Mutational analysis of a nanobody designed against a stress-response A/B barrel protein

The target is a stress-response A/B barrel domain-containing protein from Ignatzschineriaceae.

Target sequence: MVKHIVLVRFKKETSQAAIRAIFEKIRALESVLPTMQSFDYGLYNGAEARYKGFDYAFYMTFNNAQERDEYLVHPEHVKVGTELRSMLDPEGSESFFAFDYDTDLL

Starting nanobody (VHH), numbered sequentially rather than by an antibody scheme: EVQLVESGGGLVQPGRSLTLSCAASGSNSSALLWGWYRQAPGKQRELVAAIISGATNYADSVKGRFTISRDNAKNSIYLQMNSLRPEDTALYYCARSSEWGDLFDYWGQGTQVTVSS

Predicted complex (target, then binder):
């Protein structure tokens, strides 16, 4: 099973309503990508300031790497991802970090 | 810094074929997400095709006519465009992700494709 974990930092002026809206657009991808499972998101709530500058995360699972790759190339994912990128601070990879692992490889 | 350079555009008649190329500078990995976009005058930029590892996807308007492919040894992607139509006329852009993410971070300058009888 492939786990897809994404950490993000939004622009400072981004409202909580706008943040919820973009995450719910990502969740809505389940309607066109039924292989996308277990979607969750949330605000960092660690006991210490160990968040490395990221304020939110989201999470989903796939049965295998092929299903994850099909998600990544899907036009609706790319469209939502473009909107997400416009909300991140600073622009570029420093405000977006994806970490994927396969529970069957170890 | 990653730079993307497209080539292969031109003026062609309807029904003909073209192959676009995009070469990247710097390090390469099979895990990178690549895409072809196009923008016609007065229209929004649209995703035409995307590729990562073992998966590809296409806009409905080009399925069965266009094929995206990747050559890791040349750090390049290609777009084979068959059965071209006047509505395929656009500036075609290559895009690629950074090594740290699955969003498009780098963009080429574009190559013009004009399909006209």
């Amino acid at each position: 099973m492939v786990k897809h974990i994404v950490l993000v930092r939004f622009k400072k002026e981004t409202s909580q309503a706008a943040i919820r809206a973009i995450f719910e657009k990502i969740r809505a991808l389940e309607s066109v990508l039924p292989t996308m499972q277990s979607f969750d998101y949330g605000l960092y709530n660690g006991a210490e300031a160990r968040y490395k500058g990221f304020d939110y995360a989201f999470y989903m699972t796939f049965n295998n790497a092929q299903e994850r790759d099909e998600y990544l190339v899907h036009p609706e994912h790319v469209k939502v991802g473009t909107e997400l990128r416009s909300m991140l601070d600073p622009e570029g990879s420093e405000s977006f970090f994806a970490f994927d692992y396969d529970t069957d490889l170890l | 810094e990653v730079q993307l350079v497209e080539s292969g555009g031109g003026l062609v008649q309807p029904g003909r074929s073209l192959t676009l190329s995009c070469a990247a500078s710097g390090s390469n990995s099979s895990a990178l997400l690549w895409g072809w976009y196009r923008q016609a005058p007065g229209k929004q930029r649209e995703l035409v095709a995307a590729i990562i590892s073992g998966a590809t996807n296409y806009a409905d308007s080009v399925k069965g006519r266009f094929t995206i492919s990747r050559d890791n040894a040349k750090n390049s992607i290609y777009l084979q465009m068959n059965s071209l139509r006047p509505e395929d006329t656009a500036l075609y852009y290559c895009a690629r992700s950074s090594e740290w993410g699955d969003l498009f971070d780098y963009w080429g300058q574009g190559t013009q494709v004009t399909v006209s009888s």

All structures and effects on binding described here are computed, not measured.

The first mutant combines S98I, L103G and F104Y in the binder's CDR3 loop. In the starting design, S98 grazes target S93, L103 lies against target G81, R85 and F96, and F104 rests on target V78. The mutant is predicted to bind far worse, and no reliable complex emerges. Removing the leucine side chain and adding a hydroxyl to the phenyl ring could each disturb hydrophobic packing, but the mutations cannot be judged separately.

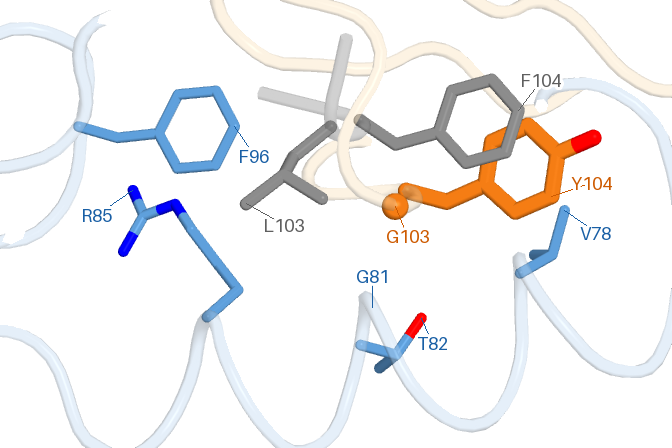
Binder mutations L103G and F104Y near target V78, G81, R85 and F96, with old side chains gray, new ones orange and target residues blue. The close-ups each come from a single predicted structure, whose polar contacts are dashed; the text goes by what most predictions agree on, which may be fewer bonds.

F104A, on its own, removes the binder ring that meets V78 on a target helix. Computed binding goes down sharply. The nanobody can no longer be placed with confidence, which suggests that a methyl group is too small to cover the valine or support this part of CDR3.

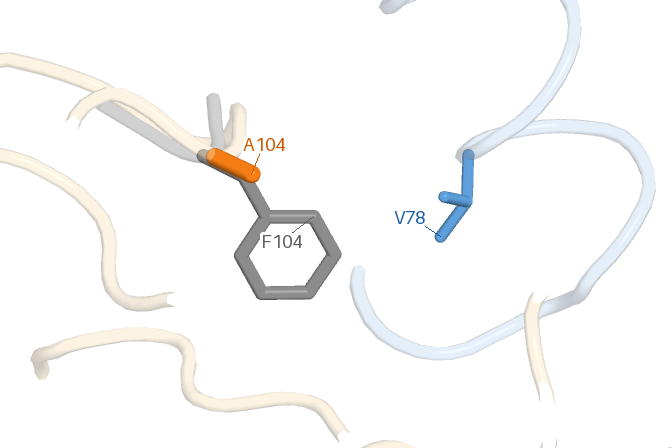
Binder mutation F104A beside target V78.

G101S adds a side chain to a CDR3 glycine that only brushes target F96. This mutant is predicted to bind better and becomes the working design. The serine packs against F96, on a target strand. It probably fills a little empty space, and it may also make the loop less flexible.

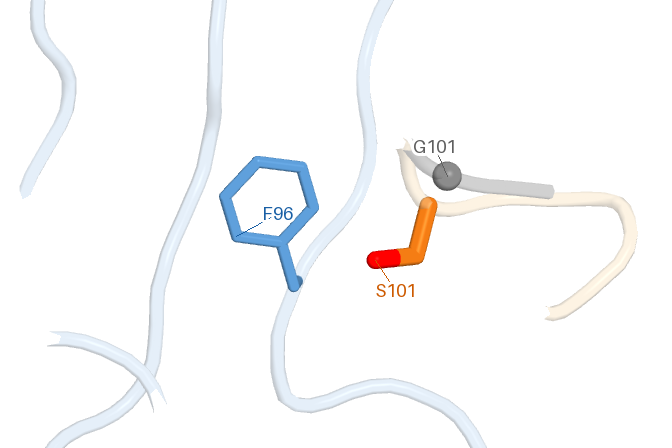
Binder mutation G101S beside target F96.

I52Q and L103Q place glutamines in the binder's CDR2 and CDR3. I52 contacts target D69, L72 and V73, while L103 contacts target G81, R85 and F96. Computed binding goes down. Q52 loses V73, whereas Q103 keeps the leucine's partners and adds a hydrogen bond to the G81 backbone. That bond apparently does not repay the lost packing or the cost of burying polar amides.

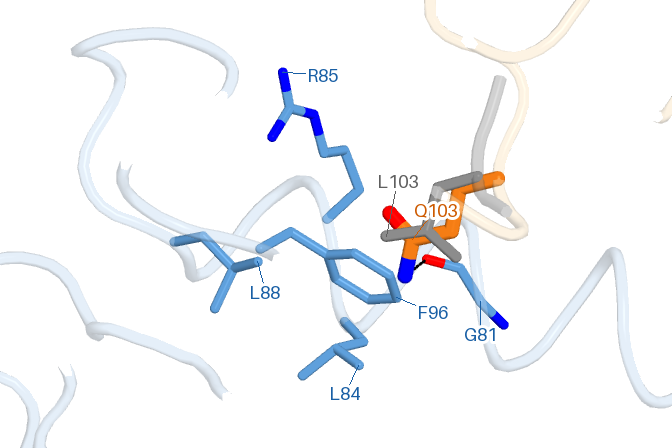
Binder mutation L103Q among target G81, L84, R85, L88 and F96.

In CDR1, L33Y replaces a leucine that sits against target V73. The mutant is predicted to bind much worse. Its pose is too uncertain to assign contacts, although a compact aliphatic side chain plausibly suits the valine better than a long ring with a polar tip.

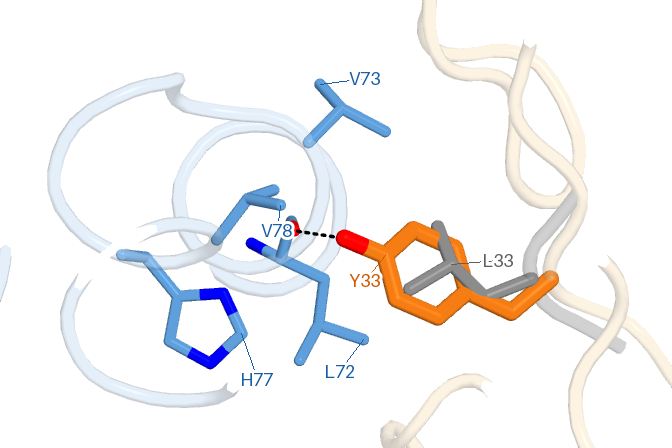
Binder mutation L33Y near target L72, V73, H77 and V78.

A55Y enlarges a CDR2 alanine that touches target D69 and E70. Computed binding drops steeply. The tyrosine retains D69 but not E70, so its extra bulk brings no new partner. The loop may lie too close to this acidic stretch of helix to accommodate a ring comfortably.

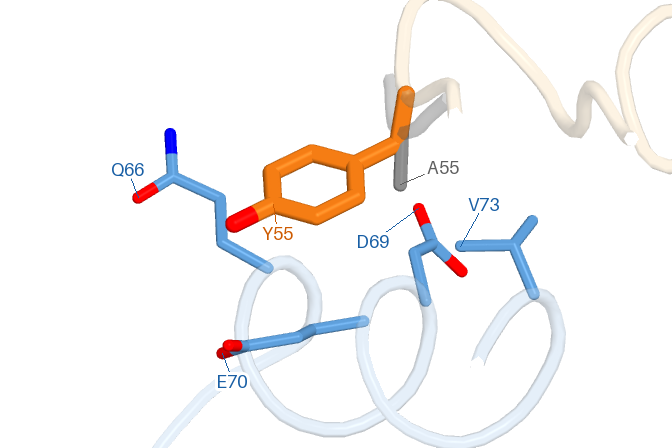
Binder mutation A55Y near target Q66, D69, E70 and V73.

The next mutant carries A50L, G54T and S101Y. Binder A50 touches target V73, the G54 backbone hydrogen-bonds to target Q66 and D69, and S101 rests on target F96. The combination is predicted to bind far worse. L50 still meets V73, now joined by binder A55, but T54 has no lasting contact. Y101 leaves F96 to pack against target H4, L72 and A98 and hydrogen-bond to target H4 and D100. Elsewhere, binder L47 loses target V78, and binder W100 loses both its packing with target F97 and its backbone hydrogen bond to target A98. The added bulk seems to displace the nanobody, though no single mutation can be blamed.

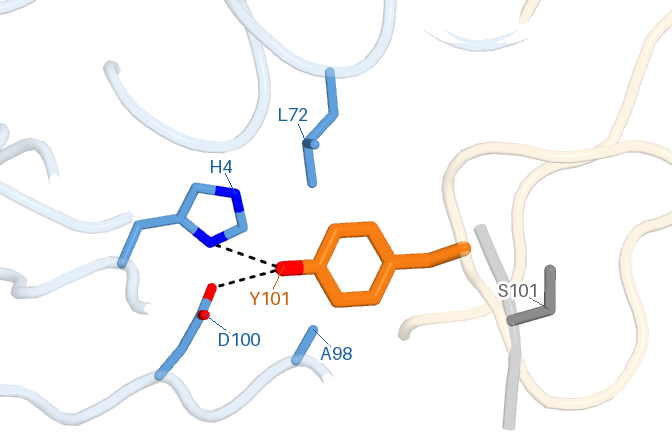
Binder mutation S101Y near target H4, L72, A98 and D100, with the old binder laid onto the new pose.

L33P substitutes proline for the CDR1 leucine next to target V73. Computed binding goes down by a wide margin, and no dependable pose is found. Proline is shorter than leucine and lacks a backbone NH, so it may both give up packing and distort the base of the loop.

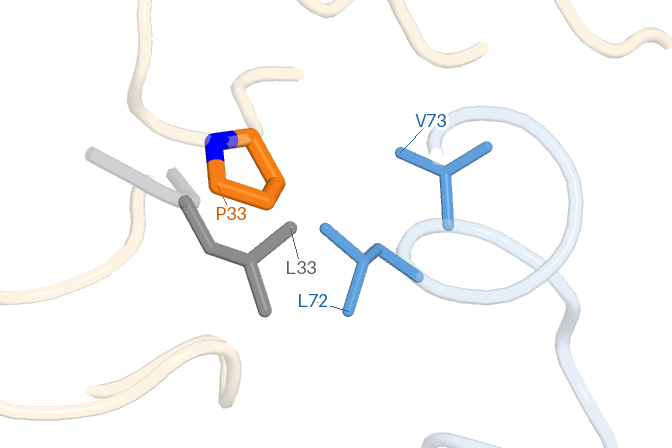
Binder mutation L33P near target L72 and V73.

I52W and D105S change the binder isoleucine lying across target D69, L72 and V73 and the aspartate that forms a salt bridge with target R85. This pair is predicted to bind worse. W52 keeps D69 and L72 and gains a hydrogen bond to D69, but, like Q52, it loses V73. S105 scarcely reaches R85. Losing either the valine contact or the charge pair could account for the decline.

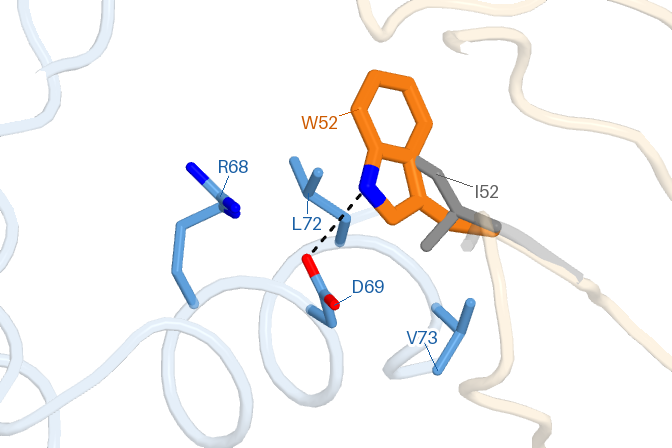
Binder mutation I52W near target R68, D69, L72 and V73.

N57R and L103E introduce charges into the binder where N57 touches target V73 and P75 and where L103 touches target G81, R85 and F96. Computed binding falls far below that of the working design, with no well-defined complex. Although glutamate could in principle pair with R85, burying its charge beside F96 is probably costly. The long arginine may also fit poorly against valine and proline.

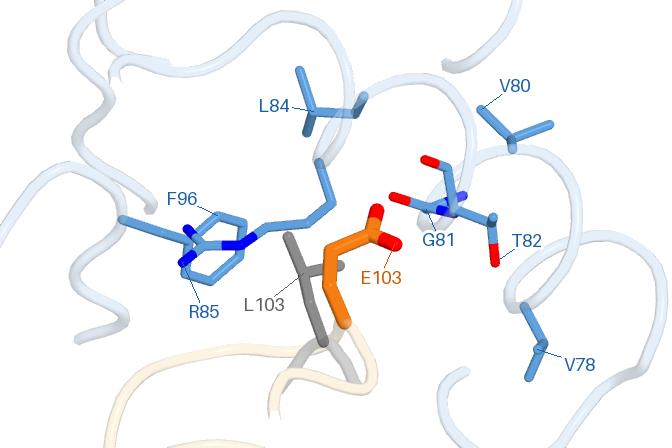
Binder mutation L103E near target G81, L84, R85 and F96, with the mutant laid onto the earlier design's pose.

A31V, W100F and D102Y are made together. Binder A31 has no stable target contact, W100 packs against target F97 and shares a backbone hydrogen bond with target A98, and D102 touches target L72 and F96. Computed binding is essentially unchanged, and the mutations are not kept. V31 stays out of contact, and F100 preserves the tryptophan's interactions. Y102 keeps L72, trades F96 for target H4, A98 and D100, and hydrogen-bonds to that aspartate. The smaller ring appears sufficient at binder position 100, while gains and losses at 102 may cancel.

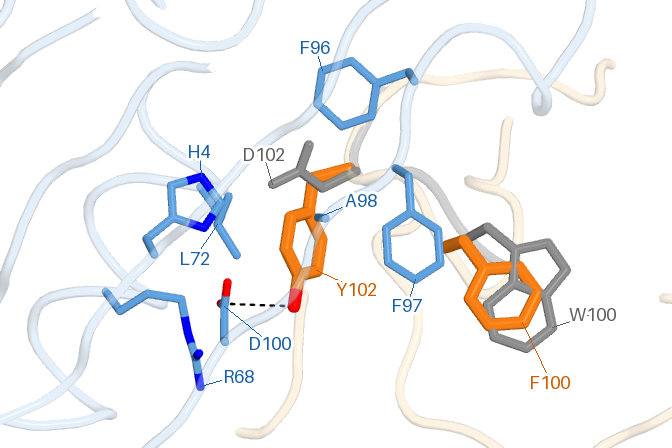
Binder mutations D102Y and W100F near target H4, L72, F96, F97, A98 and D100.

L33Y is next combined with G54A and D105S. The binder residues being replaced supply, respectively, packing against target V73, backbone hydrogen bonds to target Q66 and D69, and the salt bridge to target R85. The mutant is predicted to bind much worse. Here Y33 packs against target L72 and V73 and hydrogen-bonds to the L72 backbone, while A54 and S105 make no persistent contact. Given its effect alone, L33Y could explain the decline despite these contacts, and the missing salt bridge may add to it.

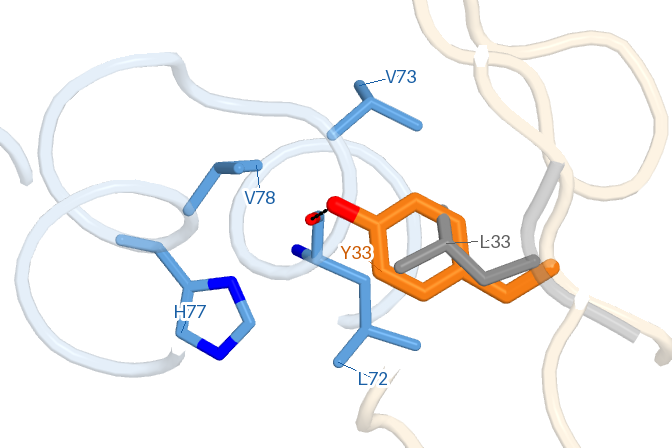
Binder mutation L33Y beside target L72, V73, H77 and V78.

Y58A in CDR2 and S98G in CDR3 shrink residues that have no consistent target contact in the working design. Computed binding goes up, and both mutations join G101S in the working design. A58 lightly touches target P75, and G98 remains out of contact. The backbone of binder F104 gains a hydrogen bond to target R85, while binder S101 moves off target F96. The loops may settle differently around the smaller residues, but the direct contacts do not explain the gain.

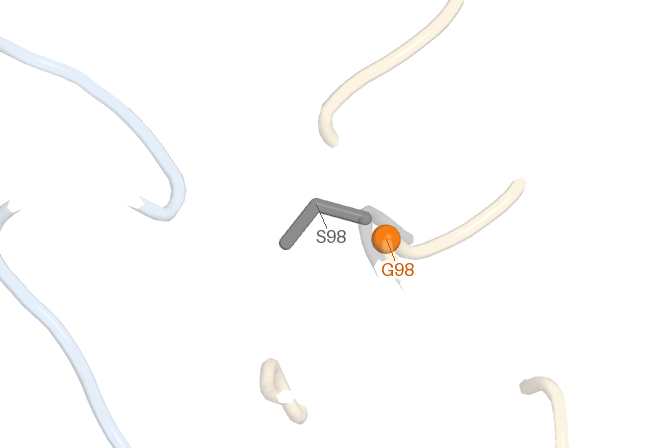
Binder mutation S98G, with no target residue near enough to be drawn.

S101V and L103W enlarge the CDR3 serine, now lying against target S93, and the leucine that meets target G81, R85 and F96. The mutant is predicted to bind about as well as the working design and is not carried forward. W103 keeps the leucine's partners, and V101 meets target L72. Binder W100 gains packing with target F96 and A98 but loses its backbone bond to A98. Binder D102 leaves target L72 and switches its hydrogen bond from target H4 to H77. Position 103 thus seems to accept a larger hydrophobic residue, with offsetting adjustments nearby.

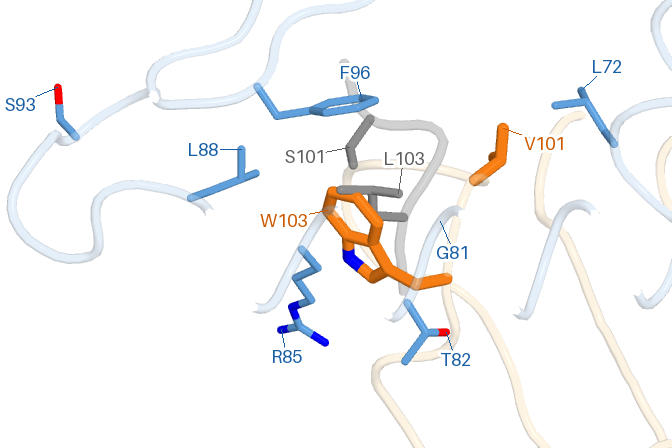
Binder mutations L103W and S101V near target L72, G81, R85, S93 and F96.

A55N and F104D alter the binder alanine next to target D69 and E70 and the phenylalanine that covers target V78 and bonds through its backbone to target R85. Computed binding goes down greatly, and the nanobody's placement becomes uncertain. In light of F104A, exchanging the ring for a charge is probably enough to cause this, leaving the effect of A55N unresolved.

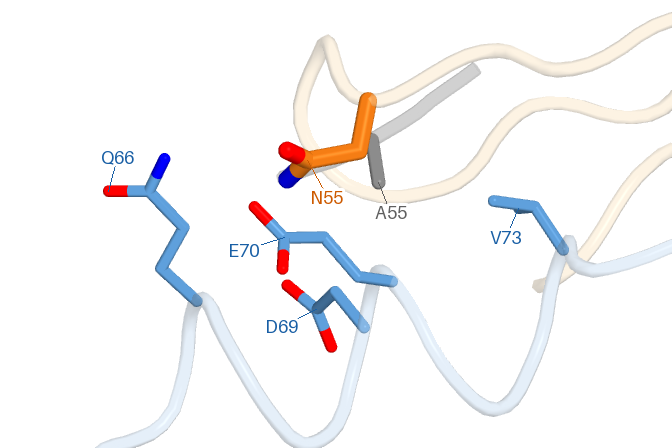
Binder mutation A55N near target Q66, D69, E70 and V73.

G54Q changes only the CDR2 glycine whose backbone hydrogen-bonds to target Q66 and D69. Computed binding holds about level, and the working design stays as it is. Q54 makes no lasting contact, binder A55 loses target E70, and binder F104 loses its backbone bond to target R85. These interactions appear to contribute little, perhaps because water can satisfy the same polar groups.

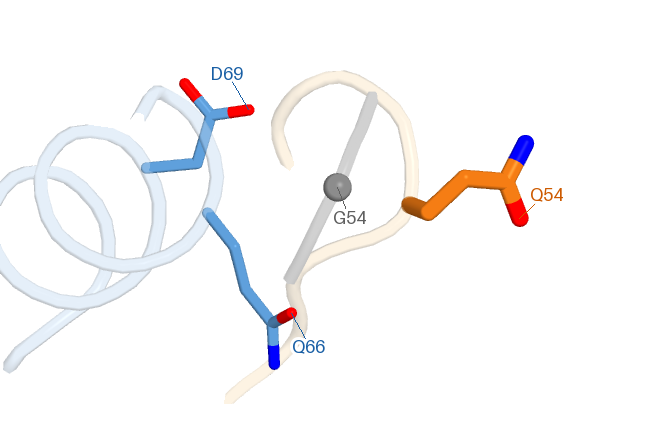
Binder mutation G54Q near target Q66 and D69.

Another mutant combines W34M, G54S and W100F. Binder W34, in CDR1, has no regular contact with the target. G54 bonds to target Q66 and D69, and W100 engages target F97 and the backbone of target A98. The mutant is predicted to bind better, and all three mutations are kept. F100 preserves the tryptophan's interactions, while neither M34 nor S54 holds a target contact. Binder S101 regains target F96, and binder A55 loses target E70. A subtle repositioning of the loops is plausible, but the contacts do not identify which mutation is responsible.

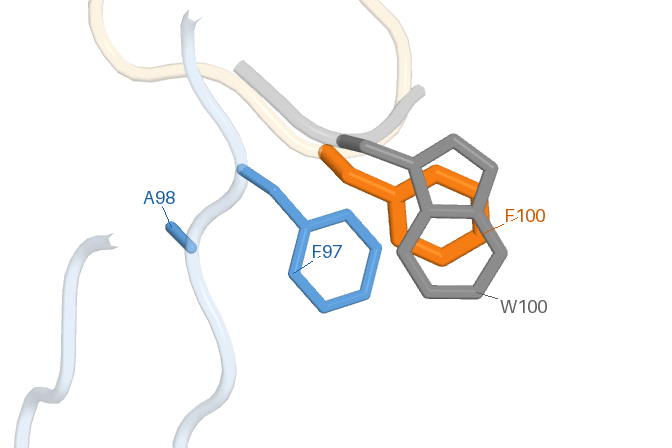
Binder mutation W100F beside target F97 and A98.

This design is the best overall. It carries W34M, G54S, Y58A, S98G, W100F and G101S, has a confidently modelled interface, and is predicted to bind far better than the starting nanobody.

Final sequence: EVQLVESGGGLVQPGRSLTLSCAASGSNSSALLMGWYRQAPGKQRELVAAIISSATNAADSVKGRFTISRDNAKNSIYLQMNSLRPEDTALYYCARSGEFSDLFDYWGQGTQVTVSS

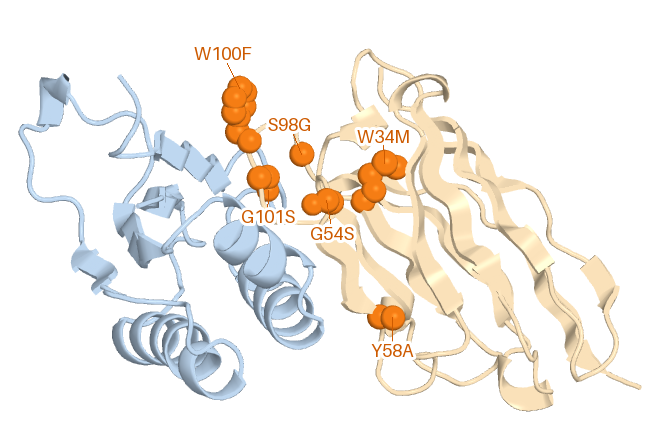
The whole final complex, with the target pale blue, the binder pale orange and side chains that differ from the start shown as orange spheres.

The predictions favor a binder that covers the target's helical surface with closely fitting nonpolar side chains. They prefer phenylalanine at binder position 104 against target V78, and leucine, or possibly tryptophan, at 103 against target G81, R85 and F96. Around target D69, L72, V73 and P75, the best design retains binder A50, I52, A55 and N57, with L47 reaching target P75 and V78. Of this group, only A55 is tested alone. Leucine is also preferred to tyrosine or proline at binder position 33, although it is not among the final contacts.

Along the target's strands, the favored arrangement has an aromatic residue at binder position 100, packed against target F97 and paired with the backbone of target A98. Binder S101 meets target S93 and F96, and binder D102 hydrogen-bonds to target H4. Aspartate at binder position 105 supplies the salt bridge to target R85 and hydrogen bonding to target S93. Position 54 of the binder is comparatively tolerant, and smaller residues at 58 and 98 are favored as a pair.

The predictions argue against removing the ring at binder position 104 or adding one at 55. Less directly, they disfavor glycine or polar residues at 103, replacements at 52 that give up target V73, and loss of the charge at 105. Extra hydrogen bonds alone are a poor guide, since several mutants gain them and are still predicted to bind worse.